Side-chain replacements in a minibinder against Defective in cullin neddylation protein

The target was Defective in cullin neddylation protein: MGVDPSDVTLLVLAWAMGASKMGYLTHQEWETGAGRLGGASSAAELQKELQALFQALLGDIERFRDLHSFTHRFCREDPRRKNIDVNSAVVMLGLLFKPTWPAHASSLCEYFSGHKQLAQRGVSHDEWMMALQFCREILPDCSNFQDDGAWPVLLDDYVEWRRAKDGNA

The starting binder was: MSSKLLSEAEEFFKDVEKEIEKSKKKNNKYSKIKIKLKLLFVTVLVLIKGSFDIFKKSETIKWDPKSVKELIKEAKRR

Predicted structure:
Amino acid sequence: MGVDPSDVTLLVLAWAMGASKMGYLTHQEWETGAGRLGGASSAAELQKELQALFQALLGDIERFRDLHSFTHRFCREDPRRKNIDVNSAVVMLGLLFKPTWPAHASSLCEYFSGHKQLAQRGVSHDEWMMALQFCREILPDCSNFQDDGAWPVLLDDYVEWRRAKDGNA
Amino acid sequence: MSSKLLSEAEEFFKDVEKEIEKSKKKNNKYSKIKIKLKLLFVTVLVLIKGSFDIFKKSETIKWDPKSVKELIKEAKRR
């Protein structure tokens, strides 16, 4: 077996299929998703197609936002819980943000991984979506961040954590 | 054509089975998510060449390791 698809292209596959629940695929989801794929005749062709699709998503903020939002829905394990597990969030932030915001990806993953409250309650959809907006608006060193009430407390606290960490480096 | 995709799906599934065994001593969310996503990739390879017959029995399929193994067996019978 010579094919080893990248982790992010596998997530793009799930997004293209519209898989609403990890572990399951309905006939209708397959029919719809198959229309989004090219006519791949090998594993290597499918992998190449998915990589090209991911590159297209990186250049189209509205489609990338949809992939980002889908990822939160996809990672929900318990239908009674709105939040996703913090470890799932760390995995997916790393995959999704590393190409465009490598500094933010690294630091957010570190912050989330050590965050005891998030470990208990998980990451809300709002916090998840605001993390994307944060990476788009805030410089890698957070120097343009203003504590004006526009951000969730989690991201205010993240910036304070960054400034303490970077100042002590 | 479809024989090539099924052969690739079966080989990739065997690699995933090895990863599952290795991940048992490594309780790691990343490994678990990666394994699940790889199983979806195998499932899609199978469906590209045989989805009609597979969905005849059920409107929903699972892609856990046991179910994927059965999907491969079913696709090979056709």
């Amino acid at each position: 077996m010579g094919v080893d698809p990248s982790d992010v292209t596998l997530l793009v596959l799930a997004w293209a299929m519209g898989a609403s629940k990890m572990g399951y695929l309905t006939h209708q989801e397959w029919e719809t998703g198959a229309g989004r794929l090219g006519g791949a005749s090998s594993a290597a062709e499918l992998q190449k197609e998915l990589q090209a699709l991911f590159q297209a998503l990186l250049g189209d903020i509205e489609r990338f936002r949809d992939l980002h939002s889908f990822t939160h829905r996809f990672c929900r394990e318990d239908p009674r819980r709105k939040n996703i597990d913090v470890n799932s969030a760390v995995v997916m932030l790393g995959l999704l943000f590393k190409p465009t915001w490598p500094a933010h990806a690294s630091s957010l993953c570190e912050y989330f991984s050590g965050h005891k409250q998030l470990a208990q309650r998980g990451v809300s959809h709002d916090e998840w979506m605001m993390a994307l907006q944060f990476c788009r608006e805030i410089l890698p060193d957070c120097s343009n961040f203003q504590d004006d009430g526009a951000w969730p407390v989690l991201l205010d606290d993240y910036v304070e954590w960054r400034r303490a960490k970077d100042g002590n480096a | 054509m479809s024989s090539k995709l099924l052969s690739e799906a079966e080989e990739f599934f065997k690699d995933v089975e090895k990863e599952i065994e290795k991940s048992k001593k490594k309780n790691n969310k990343y490994s678990k998510i990666k394994i699940k996503l790889k199983l979806l990739f195998v499932t899609v390879l199978v469906l590209i060449k045989g989805s009609f017959d597979i969905f005849k029995k059920s409107e929903t399929i699972k892609w856990d390791p046991k179910s994927v193994k059965e999907l491969i067996k079913e696709a090979k019978r056709r």

All structures and outcomes described here were computed, and no binding was measured.

Note on L5A/F41L/L45F/L47M: predicted binding fell below that of the template, meaning the best design so far, here the starting binder. In binder helix 2, Leu41 kept target Leu10, Leu13 and Leu46 but exchanged Pro5 and Ala43 for Gln47, while Phe45 spread over target Ser41 to Ala43. Binder Ala5 only grazed target Ser41. Thinner packing at positions 5 and 41 may have outweighed the added ring.

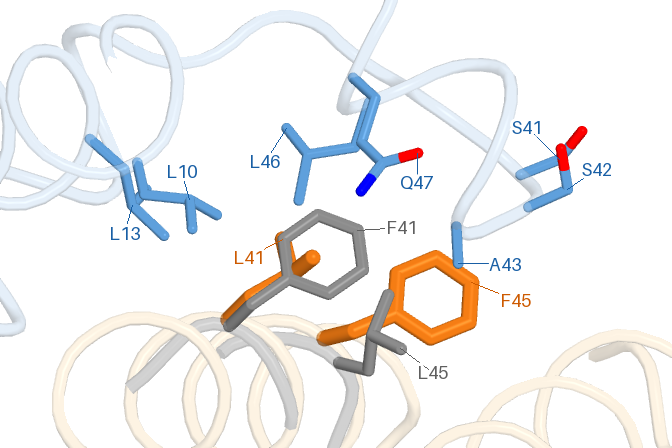
F41L and L45F (old side chains gray, new ones orange) with target residues in blue, including Leu10, Leu13, Ala43 and Leu46. The close-ups each come from a single predicted structure, whose polar contacts are dashed; the text goes by what most predictions agree on, which may be fewer bonds.

Relative to the template, E8D/K57I was predicted to favor complex formation. In binder helix 1, the shorter Asp8 kept the hydrogen bond to the backbone of target Ala43 but left Ser42. Loop position 57 had no lasting contact before or after. The contacts did not explain the gain, and both replacements were carried forward.

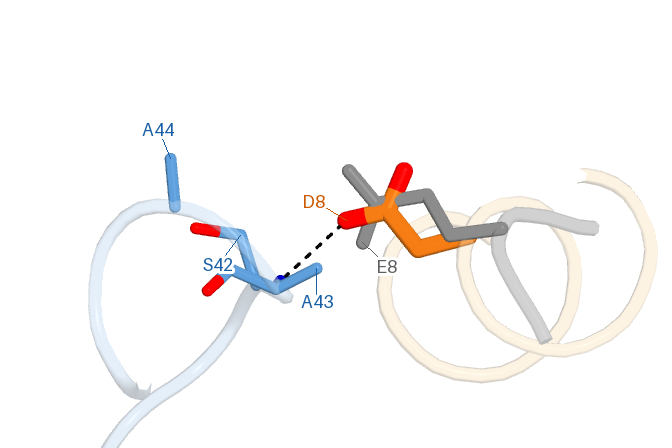
E8D with target Ser42, Ala43 and Ala44.

According to the prediction, the K34I/I48M/F55L/E59D variant bound better than the template. Binder Ile34 stayed against target Asp7, Met48 moved from target Trp30 to Ala40, and Asp59 kept the backbone hydrogen bond to target His27. Binder Leu55 left target Thr26, His27 and Trp30, a patch now covered by binder Phe52. No single replacement could be credited, and all four entered the template.

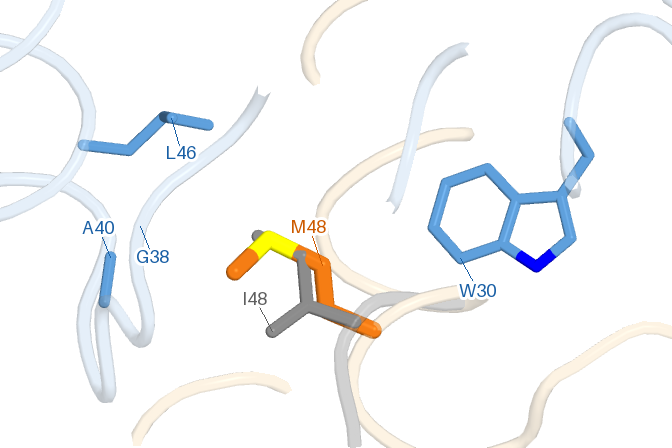
I48M with target Trp30, Gly38, Ala40 and Leu46.

Variant Y30I/L47I was annotated as affinity-lowering in the prediction. Binder Tyr30 had hydrogen-bonded to target Asp7 and rested on Val3, Val91 and Leu95. Isoleucine, lacking both ring and hydroxyl, reached only target Met1 and Val91. Since binder Ile47 still met target Trp30, losing the tyrosine seemed the likelier cause.

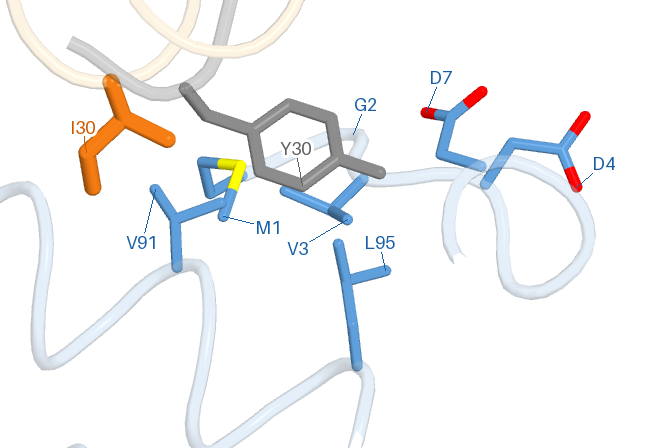
Y30I with target residues including Met1, Val3, Asp7, Val91 and Leu95.

Note on S2N/I61T: modelled binding went down. In the binder's strand, Thr61 retained the backbone hydrogen bond to target Leu25 but lost the isoleucine's packing against that residue. Binder position 2 made no stable contact either way, suggesting that the strand benefited from a nonpolar side chain as well as backbone pairing.

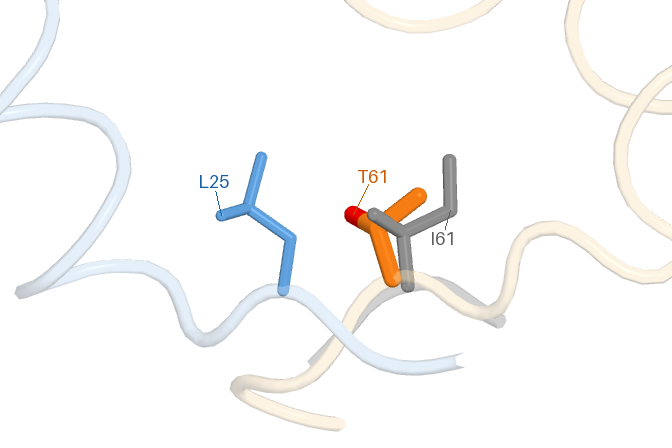
I61T with target Leu25.

Relative to the template, L37N/V44I/L47W/S58T was predicted to strongly disfavor complex formation. Binder Leu37 had lain against target Leu10, Leu11 and Phe74, whereas asparagine met only Leu10. Binder Ile44 lost target Trp30, which binder Trp47 still touched, and Thr58 made no lasting contact. Placing an amide in a nonpolar patch was plausibly costly, although that replacement was not tested alone.

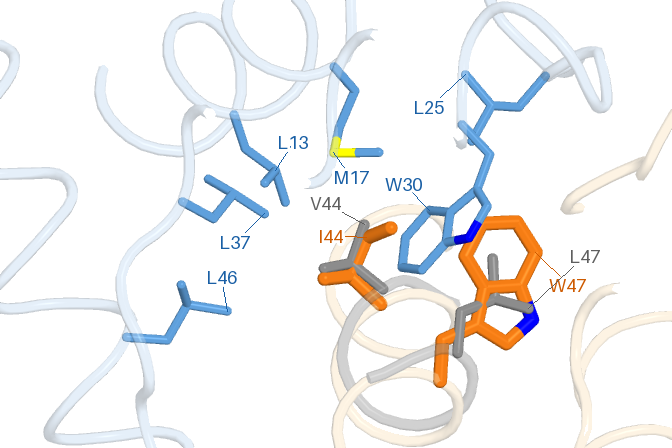
V44I and L47W with target residues including Leu13, Met17 and Trp30.

According to the prediction, the L5S/F52E variant bound worse than the template. Binder Ser5 traded the leucine's packing on target Ser41 and Ser42 for a backbone hydrogen bond to Ser41, and binder Glu52 left the patch around target Trp30. The salt bridge from binder Lys29 to target Glu77 also disappeared. Reduced helix packing or the new charge may have been responsible.

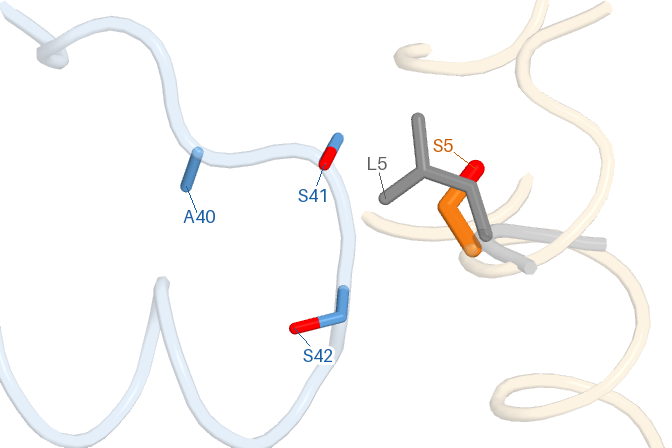
L5S with target Ala40, Ser41 and Ser42.

Variant K36N/F52V/W63Y/R77K was annotated as roughly preserving predicted affinity, and the template was kept. Binder Asn36 still met target Met22. Binder Tyr63 lost target Met22 and Phe74 but held the backbone hydrogen bond to Gly23. Binder Val52 gave up the phenylalanine's contacts, and position 77 had none to lose. The original rings thus appeared dispensable here, though new packing by binder Ile33 and Ile54 may have compensated.

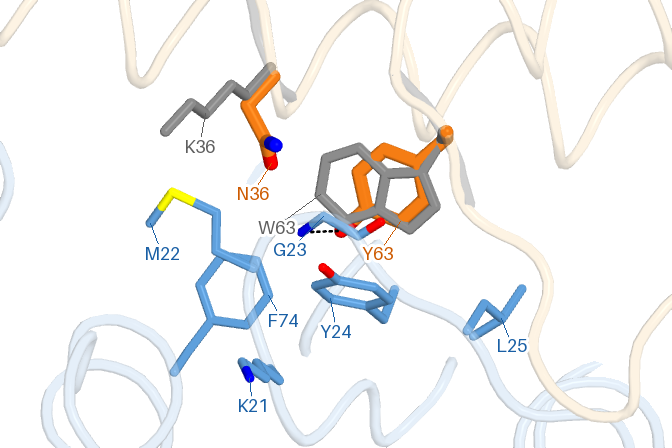
W63Y and K36N with target residues including Met22, Gly23, Tyr24 and Phe74.

Note on L5A/L40F/F41I/K62V: computed binding dropped sharply. Binder Phe40 added target Met17 and Leu25, but binder Ile41 lost target Ala43 and Leu50, and Ala5 retained only glancing contacts. Binder Val62 stayed on target Tyr24. The polar links from binder Lys29 and Tyr30 to target Glu77 and Asp7 both broke, suggesting that the redistributed bulk changed how helix 2 sat.

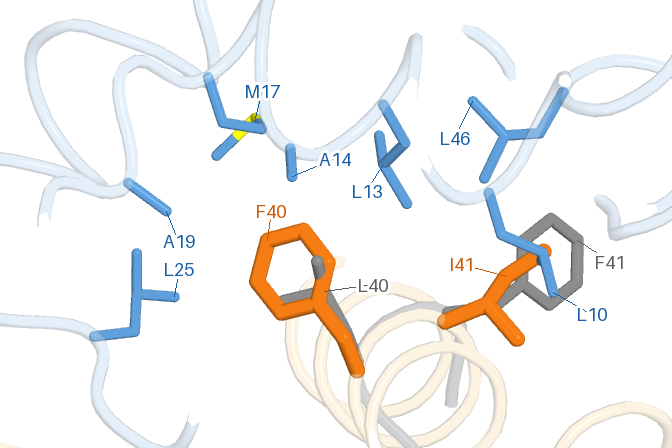
F41I and L40F with target residues including Leu10, Leu13, Met17, Leu25 and Leu46.

Relative to the template, L45F/D53S was expected to disfavor complex formation. Binder Phe45 extended from target Ala43 to Ser42 and Leu46, while binder Ser53 lost a marginal contact with target His27. Elsewhere, binder Lys4 left target Ser42. The larger ring may have crowded the site beside helix 1 despite touching more of the target.

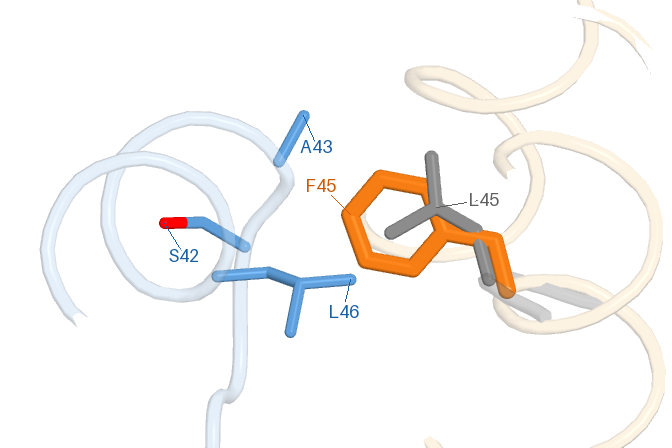
L45F with target Ser42, Ala43 and Leu46.

According to the prediction, the L45K/D59S variant bound far worse than the template. Binder Ser59 kept the backbone hydrogen bond to target His27. Binder Lys45 remained on target Ala43, but Lys4, Leu5 and Asp8 of helix 1 each lost packing along target Ser41 to Ala43. A long, charged side chain may have fitted this junction poorly compared with leucine.

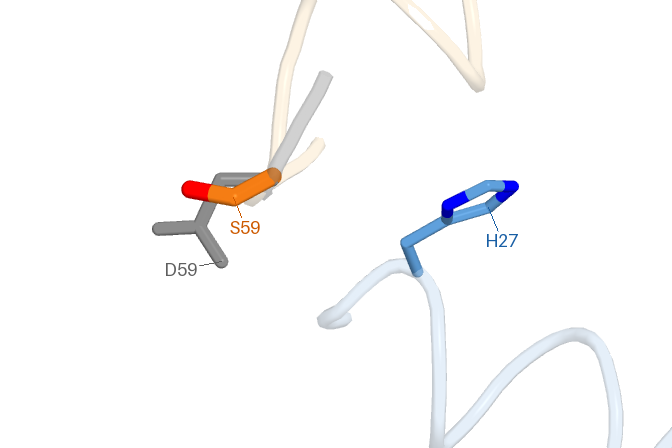
D59S with target His27.

Variant L40A/M48I/S51E/F52Y was annotated as strongly affinity-lowering in the prediction. The binder could not be placed reliably, so its new contacts were unknown. In the template, binder Leu40 had rested on target Leu13 and Ala14, and binder Met48 on target Ala40. Trimming the leucine could have left a cavity, but the cause remained unresolved.

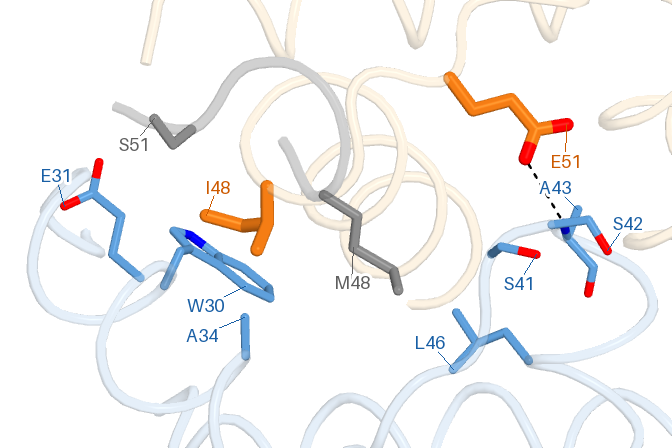
M48I and S51E with target residues including Trp30, Glu31, Ala34 and Leu46.

Note on D8F/T60S: predicted binding declined. Binder Phe8 still touched target Ala43, but its ring could not supply the aspartate's hydrogen bond to that residue's backbone. In the binder's strand, Ser60 met target Thr26 instead of Tyr24. Either change could have contributed.

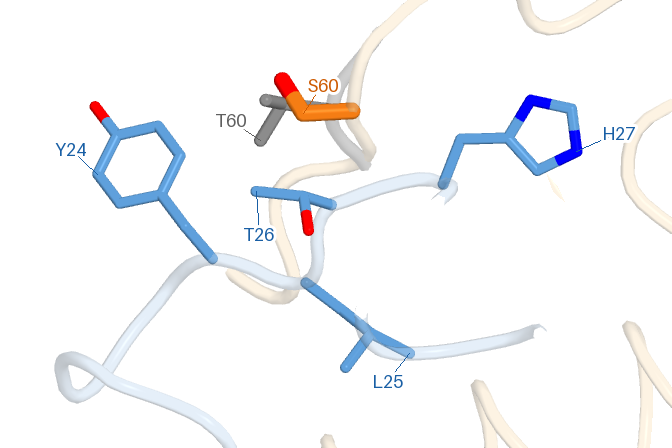
T60S with target Tyr24, Leu25, Thr26 and His27.

Relative to the template, K29R/L40F seemed to disfavor the modelled complex. Binder Arg29 formed a salt bridge with target Asp85 instead of Glu77 and lost packing on Ser88 and Val91. Binder Phe40 again reached target Met17 and Leu25, while its neighbors Leu37 and Phe41 lost target Leu11 and Leu50, respectively. Either larger side chain may have disturbed the fit of helix 2.

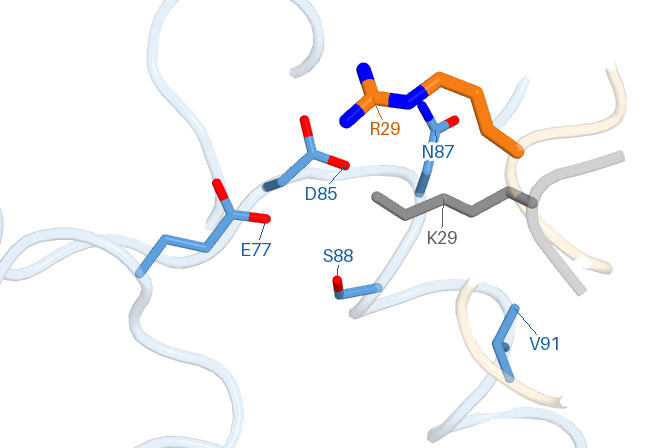
K29R with target Glu77, Asp85, Asn87, Ser88 and Val91.

According to the prediction, the D8T/F41W/L47F/I57L variant bound much worse than the template. Binder Trp41 kept all the phenylalanine's partners and added target Gln47, whereas binder Thr8 lost the hydrogen bond to target Ala43. Binder Phe47 stayed on target Trp30, and Leu57 made no stable contact. An oversized ring at position 41 and the missing hydrogen bond were both plausible causes.

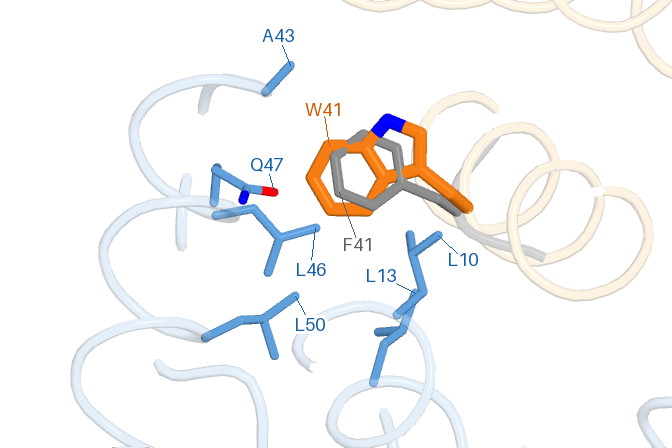
F41W with target Leu10, Leu13, Ala43, Leu46, Gln47 and Leu50.

The best design overall carried E8D, K34I, I48M, F55L, K57I and E59D, had a confidently modelled interface, and was predicted to bind better than the start. Its sequence was: MSSKLLSDAEEFFKDVEKEIEKSKKKNNKYSKIIIKLKLLFVTVLVLMKGSFDILKISDTIKWDPKSVKELIKEAKRR

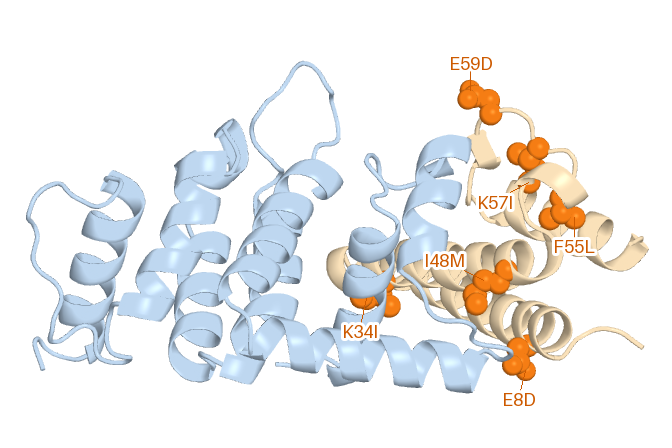
The final complex, with the target pale blue, the binder pale orange and the side chains that differ from the start as orange spheres.

Because replacements always came in groups, the preferences at individual positions remained inferences. The predictions favored a closely fitted nonpolar face on binder helix 2, with Leu37, Leu40, Phe41 and Val44 covering the target surface around Leu10, Leu13, Met17 and Leu46, and an aliphatic residue at binder position 47 on target Trp30. At one end, they favored binder Lys29 and Tyr30, which combined packing with polar bonds to target Glu77 and Asp7. Beside target Ser41 to Ala43, they favored leucines at binder positions 5 and 45 and an acidic hydrogen-bond acceptor at position 8. Binder residues 59 to 63 paired with the backbone of target Gly23, Leu25 and His27, where nonpolar Ile61 was preferred. Binder positions 36, 52 and 63 tolerated some change. The predictions argued against polar or charged side chains at binder positions 37, 45 and 61, against shrinking or enlarging positions 40 and 41, and against aromatic bulk at positions 45 and 47.